Mutating a minibinder against a bacterial response regulator

The target is a response regulator transcription factor from Parasutterella excrementihominis.

Target sequence: MSEISPLVRLVDDDDAFRESQKLFLSMCGYEVRDWADPVRFLEEDDPRVPGCLVLDIRMPEMTGLELQRALYVRGNKLPIIFLTGHGDIETAVYTMKYGAVDFFEKRGDPLKHRDSVSNA

Starting minibinder: SKERLLNLLIYGMDTHIENMSETAEDIGLDEEMEEIEKKFDKAAKKRDLAAFIKVMQKFAKFSKKYFKKMIRRAAQ

This is the structural model for those sequences.
């Protein structure tokens, strides 16, 4: 039996997107911690704290697939929701095969693009 | 500012709305999802932060239902 857990871990190297997601999820009542760097996430996260992981696929240094594998090797069984950008559907389908819960496509503009239009 | 806060919240929620909308019919939540989408659009268009937070609260309850069903689907 799986459930939405108290700590939502957010790993995404896009600062603007990550900030908006963290704020949104926090105001929905979720406890959220975020990282820009999957290597830092691996070093800092306490795997005994229950929750889930919202994970970007394309990141510098380590992809979401590589992080998924690293978590597996460490015996970490966090439910994973992948985010996919720019036509990375093939990779997202692959992650579902290895037990990902869901995958989302990143949509919408960076906030600074919207802010520029709004200020006009 | 409150306007900047509202923009961040709209941006954050929009991603979830669009992705969940495409799947909601498959898991039998399409009517509730459509209601939330309508309220999201209305609150965002009015630039009414208090109304938007109420929509977020409804969405939070819905999202727990949504992911519970998605986790079950993934497990088969």
């Amino acid at each position: 039996m799986s459930e939405i857990s108290p700590l939502v871990r957010l790993v995404d190297d896009d600062d603007a997107f990550r900030e908006s997601q963290k704020l949104f999820l926090s105001m929905c009542g979720y406890e959220v911690r975020d990282w820009a760097d999957p290597v830092r996430f691996l070093e800092e996260d306490d795997p005994r704290v229950p929750g889930c992981l919202v994970l970007d696929i394309r990141m510098p240094e380590m992809t979401g697939l590589e992080l998924q594998r690293a978590l597996y090797v460490r015996g970490n069984k966090l439910p994973i929701i992948f985010l996919t950008g720019h036509g990375d559907i093939e990779t997202a389908v692959y992650t579902m095969k290895y037990g990902a819960v869901d995958f989302f496509e990143k949509r919408g503009d960076p906030l600074k693009h919207r802010d520029s239009v709004s200020n006009a | 500012s409150k306007e900047r806060l509202l923009n961040l919240l709209i941006y954050g929620m929009d991603t979830h709305i669009e992705n969940m909308s495409e799947t909601a019919e498959d898991i039998g939540l399409d009517e509730e999802m459509e209601e939330i989408e309508k309220k999201f659009d209305k609150a965002a268009k009015k630039r009414d932060l208090a109304a938007f937070i109420k929509v977020m609260q409804k969405f939070a309850k819905f999202s727990k239902k949504y992911f519970k069903k998605m986790i079950r689907r993934a497990a088969q």

All structures and outcomes here are a model's predictions, and none has been tested experimentally.

The first step makes the binder mutations E18->Y, F59->T and Y66->L, and is predicted to underperform the starting design, our initial reference. Originally, E18 forms a salt bridge with target R107, F59 rests against target F24, and Y66 hydrogen-bonds to target D102. The model cannot place the mutant reliably, so it is unclear which change matters.

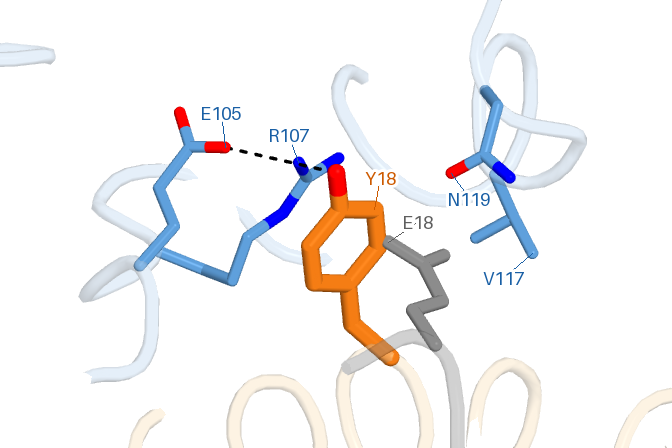
E18->Y near target E105 and R107, with the old side chain in gray, the new one in orange and target residues in blue. These views use one predicted model apiece and draw its polar contacts as dashes; the text follows the consensus of the predictions, so the two can differ.

For Y11->N, H16->M and N19->G, the model expects binding to fall. In the binder's first helix, Y11 lies against target F17, S20 and the G108 to P110 loop, H16 meets target Q21, F24 and F104, and N19 meets target F104 and E105. Losing the rings and the amide at these sites plausibly loosens the helix's fit, though no dependable complex emerges to confirm it.

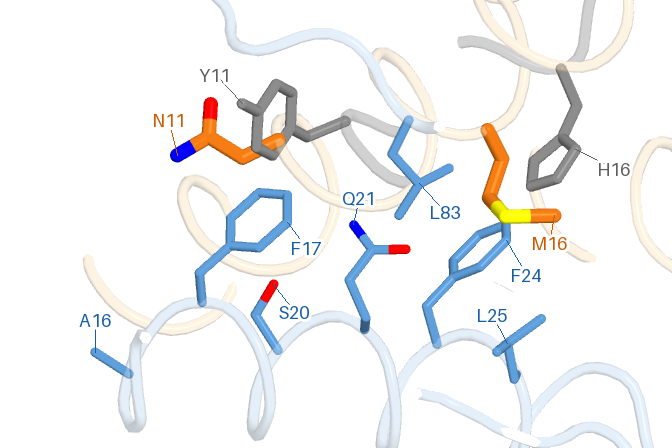
Y11->N and H16->M, with target F17, S20, Q21 and F24.

Y11->W is likely an improvement. The tryptophan keeps the tyrosine's packing and adds hydrogen bonds to the backbone of target R107 and G108, suggesting that it fits this loop better than tyrosine does. Nearby, binder D14 switches its salt bridge from target R114 to R107. This design becomes the reference.

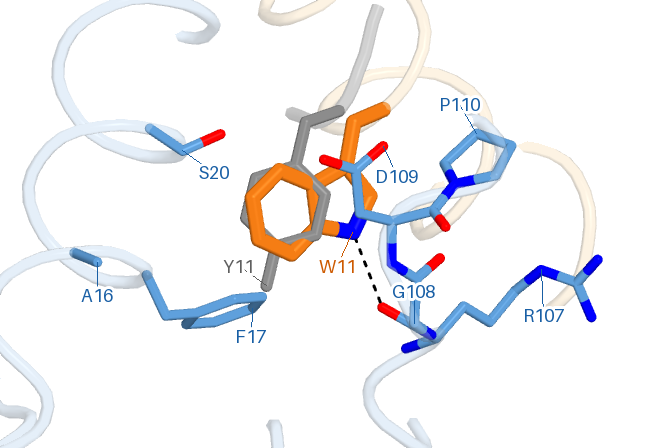
Y11->W beside target F17, S20 and the loop from R107 to P110.

A74->K is predicted to underperform the reference. The alanine, on the binder's third helix, only grazes target A100, while the lysine reaches target V101. Bringing a charged side chain up to a nonpolar one may cost more than the added contact is worth.

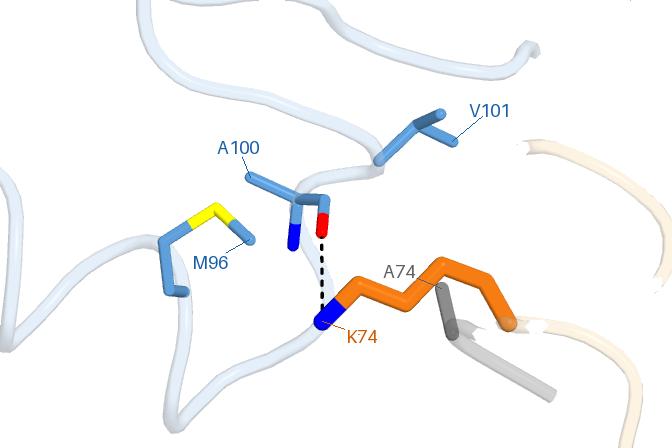
A74->K with target M96, A100 and V101.

For L9->V with M56->F, the model expects binding to hold. The shorter V9 keeps target L23 but loses F24 and M27, while F56 covers target F24, M27 and C28 as the methionine did. Binder F59 gains target C28, and binder I53 loses target M27. Gains and losses may cancel, and the reference stays as it is.

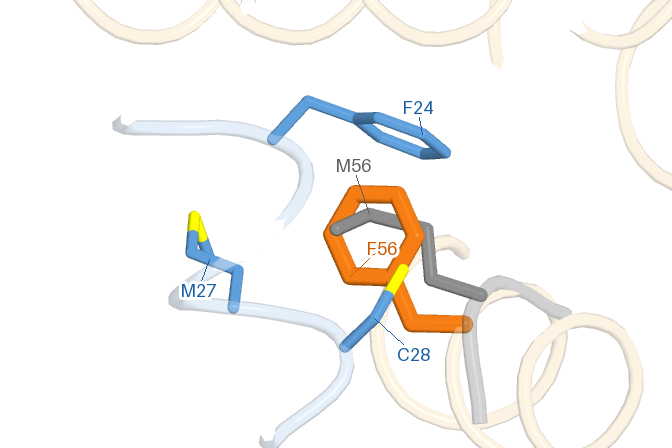
M56->F with target F24, M27 and C28.

The combination of M20->V, I27->V and M70->R is likely a large setback. In the reference, M20 touches target F104, M70 lies against target V101 and D102, and I27 has no lasting contact with the target. The mutant's placement is too uncertain to show which mutation is responsible.

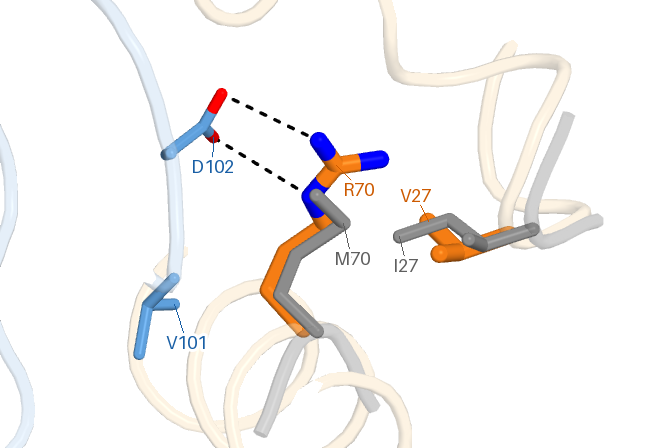
M70->R and I27->V, with target V101 and D102.

G12->Y is predicted to underperform the reference by a wide margin. The glycine sits just within reach of target S20, Q21 and F24, and with tyrosine there the model finds no convincing way to dock the binder. Having no side chain probably lets the helix approach closely, leaving no room for a ring.

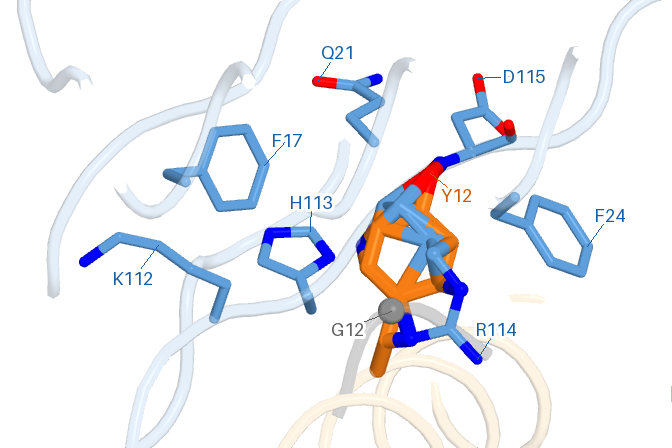
G12->Y with target F17, Q21, F24 and K112 to D115.

For N19->Q, I53->T and S63->N, the model expects binding to weaken. Q19 touches target F103 and F104 but lacks the asparagine's hydrogen bond to the target E105 backbone. T53 nearly lets go of target M27, while N63 preserves the hydrogen bond to target Y30. New packing by binder T15 and H16 apparently does not make up for the losses.

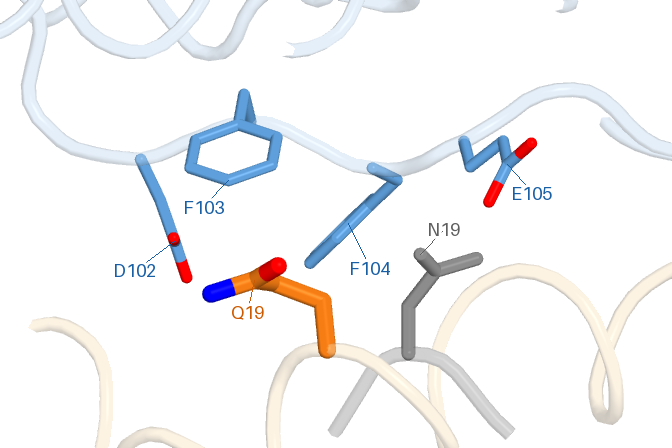
N19->Q beside target D102 to E105.

N19->D alone is likely a setback. The aspartate keeps the contacts with target F104 and E105 and adds a salt bridge to target R107, and binder T15 gains target F17 and Q21. However, binder D14 loses its own hold on R107. The bridge may simply have changed hands, and the contacts do not fully explain the decline.

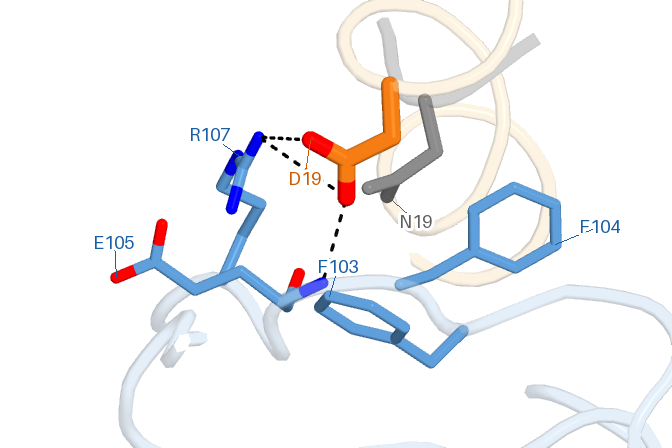
N19->D with target F104, E105 and R107.

W11->L with N19->S is predicted to fall far short of the reference. This step removes both the ring that lies along the target's R107 to P110 loop and the amide that reaches the target E105 backbone. A leucine side chain cannot hydrogen-bond and serine may be too short, but without a trustworthy complex these remain guesses.

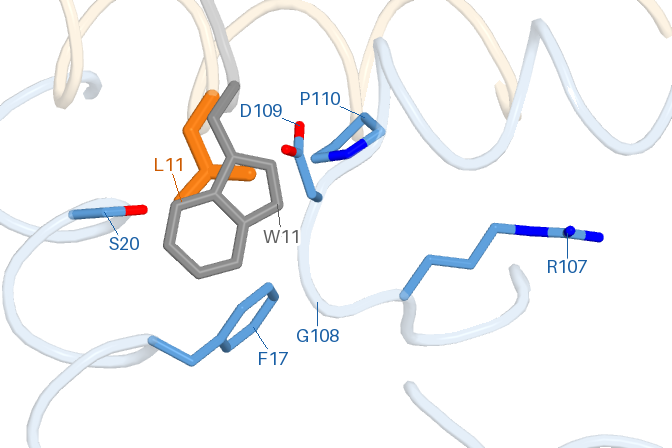
W11->L with target F17, S20 and R107 to P110.

For H16->D, the model expects binding to drop sharply. The histidine hydrogen-bonds to target Q21 and leans on target F24, whereas the mutant has no well-defined binding position. Aspartate is costly to strip of water, so a likely cause is its charge landing on a largely hydrophobic surface.

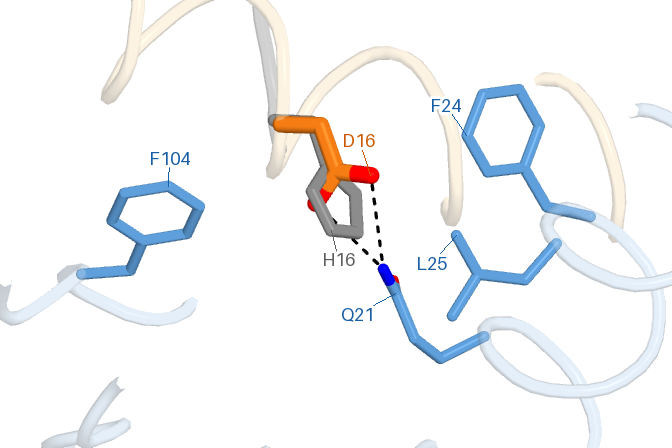
H16->D with target Q21, F24, L25 and F104.

M56->Y with F59->V is likely a major setback. M56 normally covers target F24, M27 and C28, with F59 also against F24. The model cannot settle on an arrangement for the mutant. Since phenylalanine at binder position 56 is tolerated in an earlier step, a ring alone seems an unlikely cause, which leaves the tyrosine hydroxyl or the smaller residue at 59 as suspects.

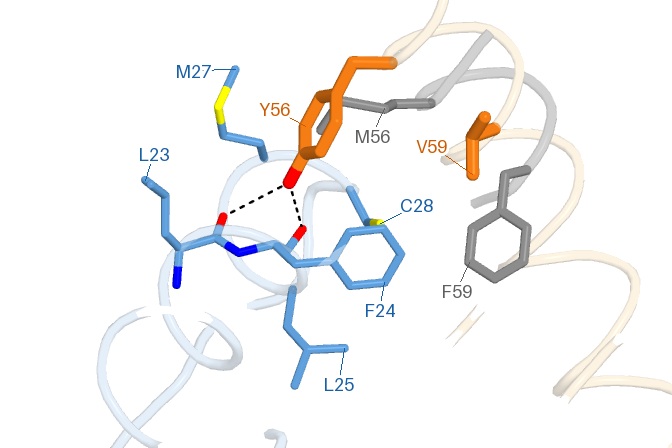
M56->Y and F59->V, with target F24, M27 and C28.

M20->I with K39->E is predicted to underperform the reference. Isoleucine touches target F104 just as methionine does, and position 39, on the binder's second helix, makes no stable target contact with either charge. The contacts leave this result unexplained.

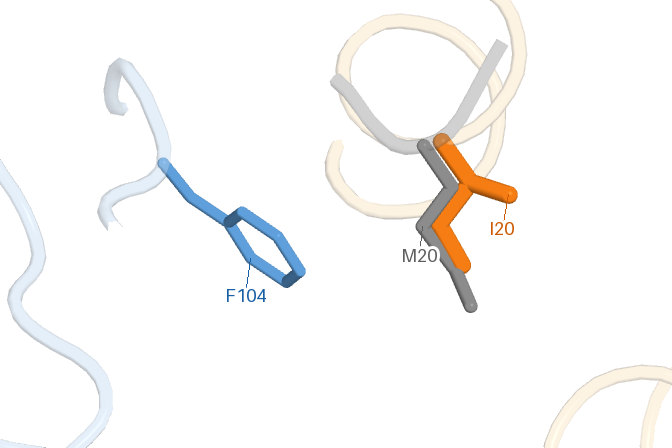
M20->I beside target F104.

For H16->W, the model expects binding to rise. Tryptophan retains the hydrogen bond to target Q21 and the contact with F24, and extends to target L25, V54, I81 and F104. It appears to fill a hydrophobic pocket while still offering a ring NH, which also fits aspartate's poor showing here. Although binder D14 loses its packing against target R107, this design becomes the reference.

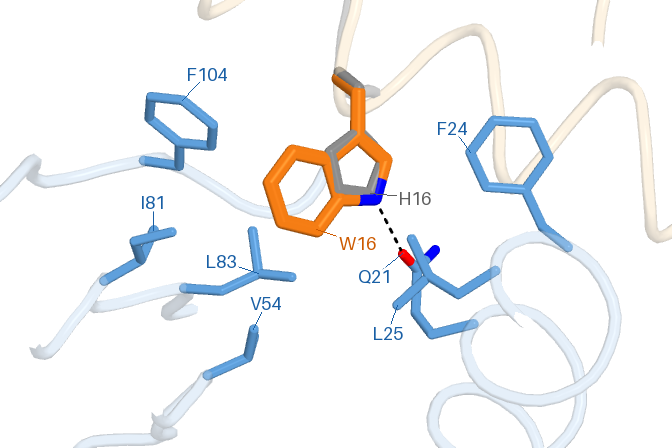
H16->W among target Q21, F24, L25, V54, I81 and F104.

A60->G with M70->R is likely an improvement. R70 trades methionine's packing against target V101 and D102 for a salt bridge with D102, which loses its hydrogen bond to binder Y66. G60 only skims target C28, while binder F59 now reaches that residue and binder W16 gains target L83.

Charge pairing and a closer fit could both contribute, and both mutations carry forward. M70->R is also part of an earlier large setback, a reminder that a group's result need not apply to each member.

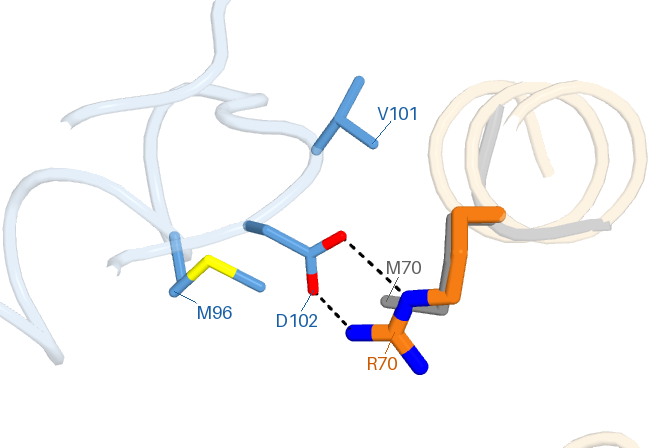
M70->R with target M96, V101 and D102.

W11->V is predicted to roughly match the reference. Of the tryptophan's broad footprint, valine keeps only target P110. Binder L5 also loses target L23, and the backbones of binder L8 and G12 lose hydrogen bonds to target S20. The contacts do not explain why this costs so little, though W16 may now make the binder less dependent on position 11. The reference keeps W11.

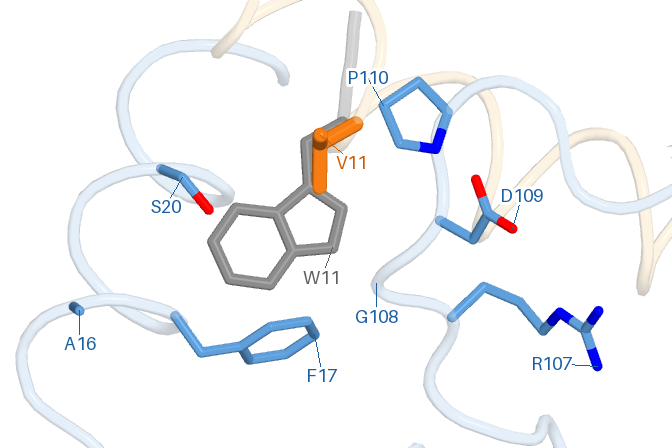
W11->V with target F17, S20 and R107 to P110.

For L5->E, M56->V and K64->R, the model expects binding to strengthen. E5 largely gives up target L23, while V56 keeps target F24 and M27 and adds C28. R64 still lies against target Y30, but a hydrogen bond to that residue gives way to bonds with the backbone of target C28 and G29. Binder L8 and T15 gain target E19 and F17, respectively. A snugger fit around the end of the target helix may be the reason, although no mutation is isolated. All three enter the reference.

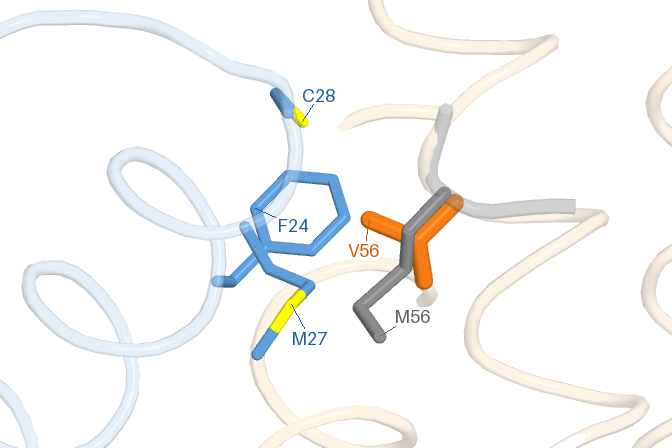
M56->V with target F24, M27 and C28.

The set R4->S, N19->L and F59->V is likely a large setback. S4 loses the salt bridge to target E19, L19 keeps target F104 but loses the bond to the E105 backbone, and V59 keeps target F24 but not C28. Hydrogen bonds from binder L8 and G12 to target S20, and from binder W11 to target G108, also disappear. The damage may be cumulative.

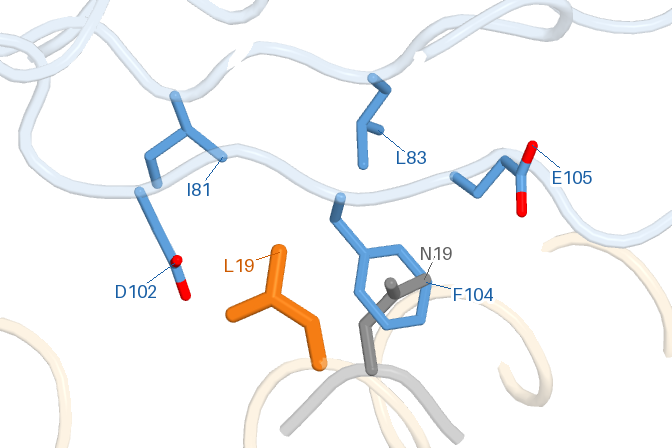
N19->L with target I81, L83, F104 and E105.

M13->F with V55->A is predicted to underperform the reference. F13 meets target F24 as the methionine does, and position 55 has no persistent target contact either way. Binder D14 loses its salt bridge to target R107, perhaps because altered packing within the binder shifts the helix. Neither mutation is kept.

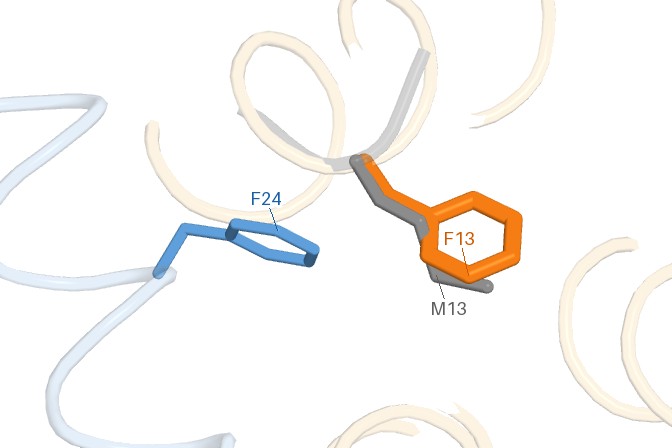
M13->F beside target F24.

The best design overall carries L5->E, Y11->W, H16->W, M56->V, A60->G, K64->R and M70->R. It is predicted to bind far better than the start, and the model is confident in its interface.

Final minibinder: SKERELNLLIWGMDTWIENMSETAEDIGLDEEMEEIEKKFDKAAKKRDLAAFIKVVQKFGKFSRKYFKKRIRRAAQ

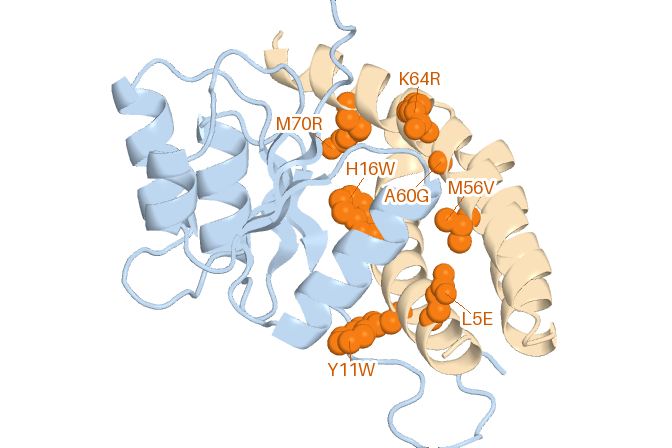
The whole final complex, with the target in pale blue, the binder in pale orange and side chains that differ from the start as orange spheres.

The predictions favor a binder whose first and third helices cover the target's hydrophobic surface around F24, M27, I81 and F104. The clearest preferences are at binder position 16, for a large aromatic that can also hydrogen-bond, and at 12, for glycine over a bulky ring. Tryptophan beats tyrosine at 11, though valine does about as well as tryptophan in a later design. Nonpolar side chains at binder positions 8, 9, 13, 20, 53, 56, 59 and 67 supply much of the remaining packing.

Around that core, the favored design pairs binder R4, D14 and R70 with the opposite charges of target E19, R107 and D102, and uses binder N19 and R64 to hydrogen-bond to the target's backbone. The predictions argue against a negative charge at 16 and bulk at 12. They also discourage replacing binder N19 or shrinking binder F59, since every step that does so fares worse, although among those mutations only N19->D is tried alone.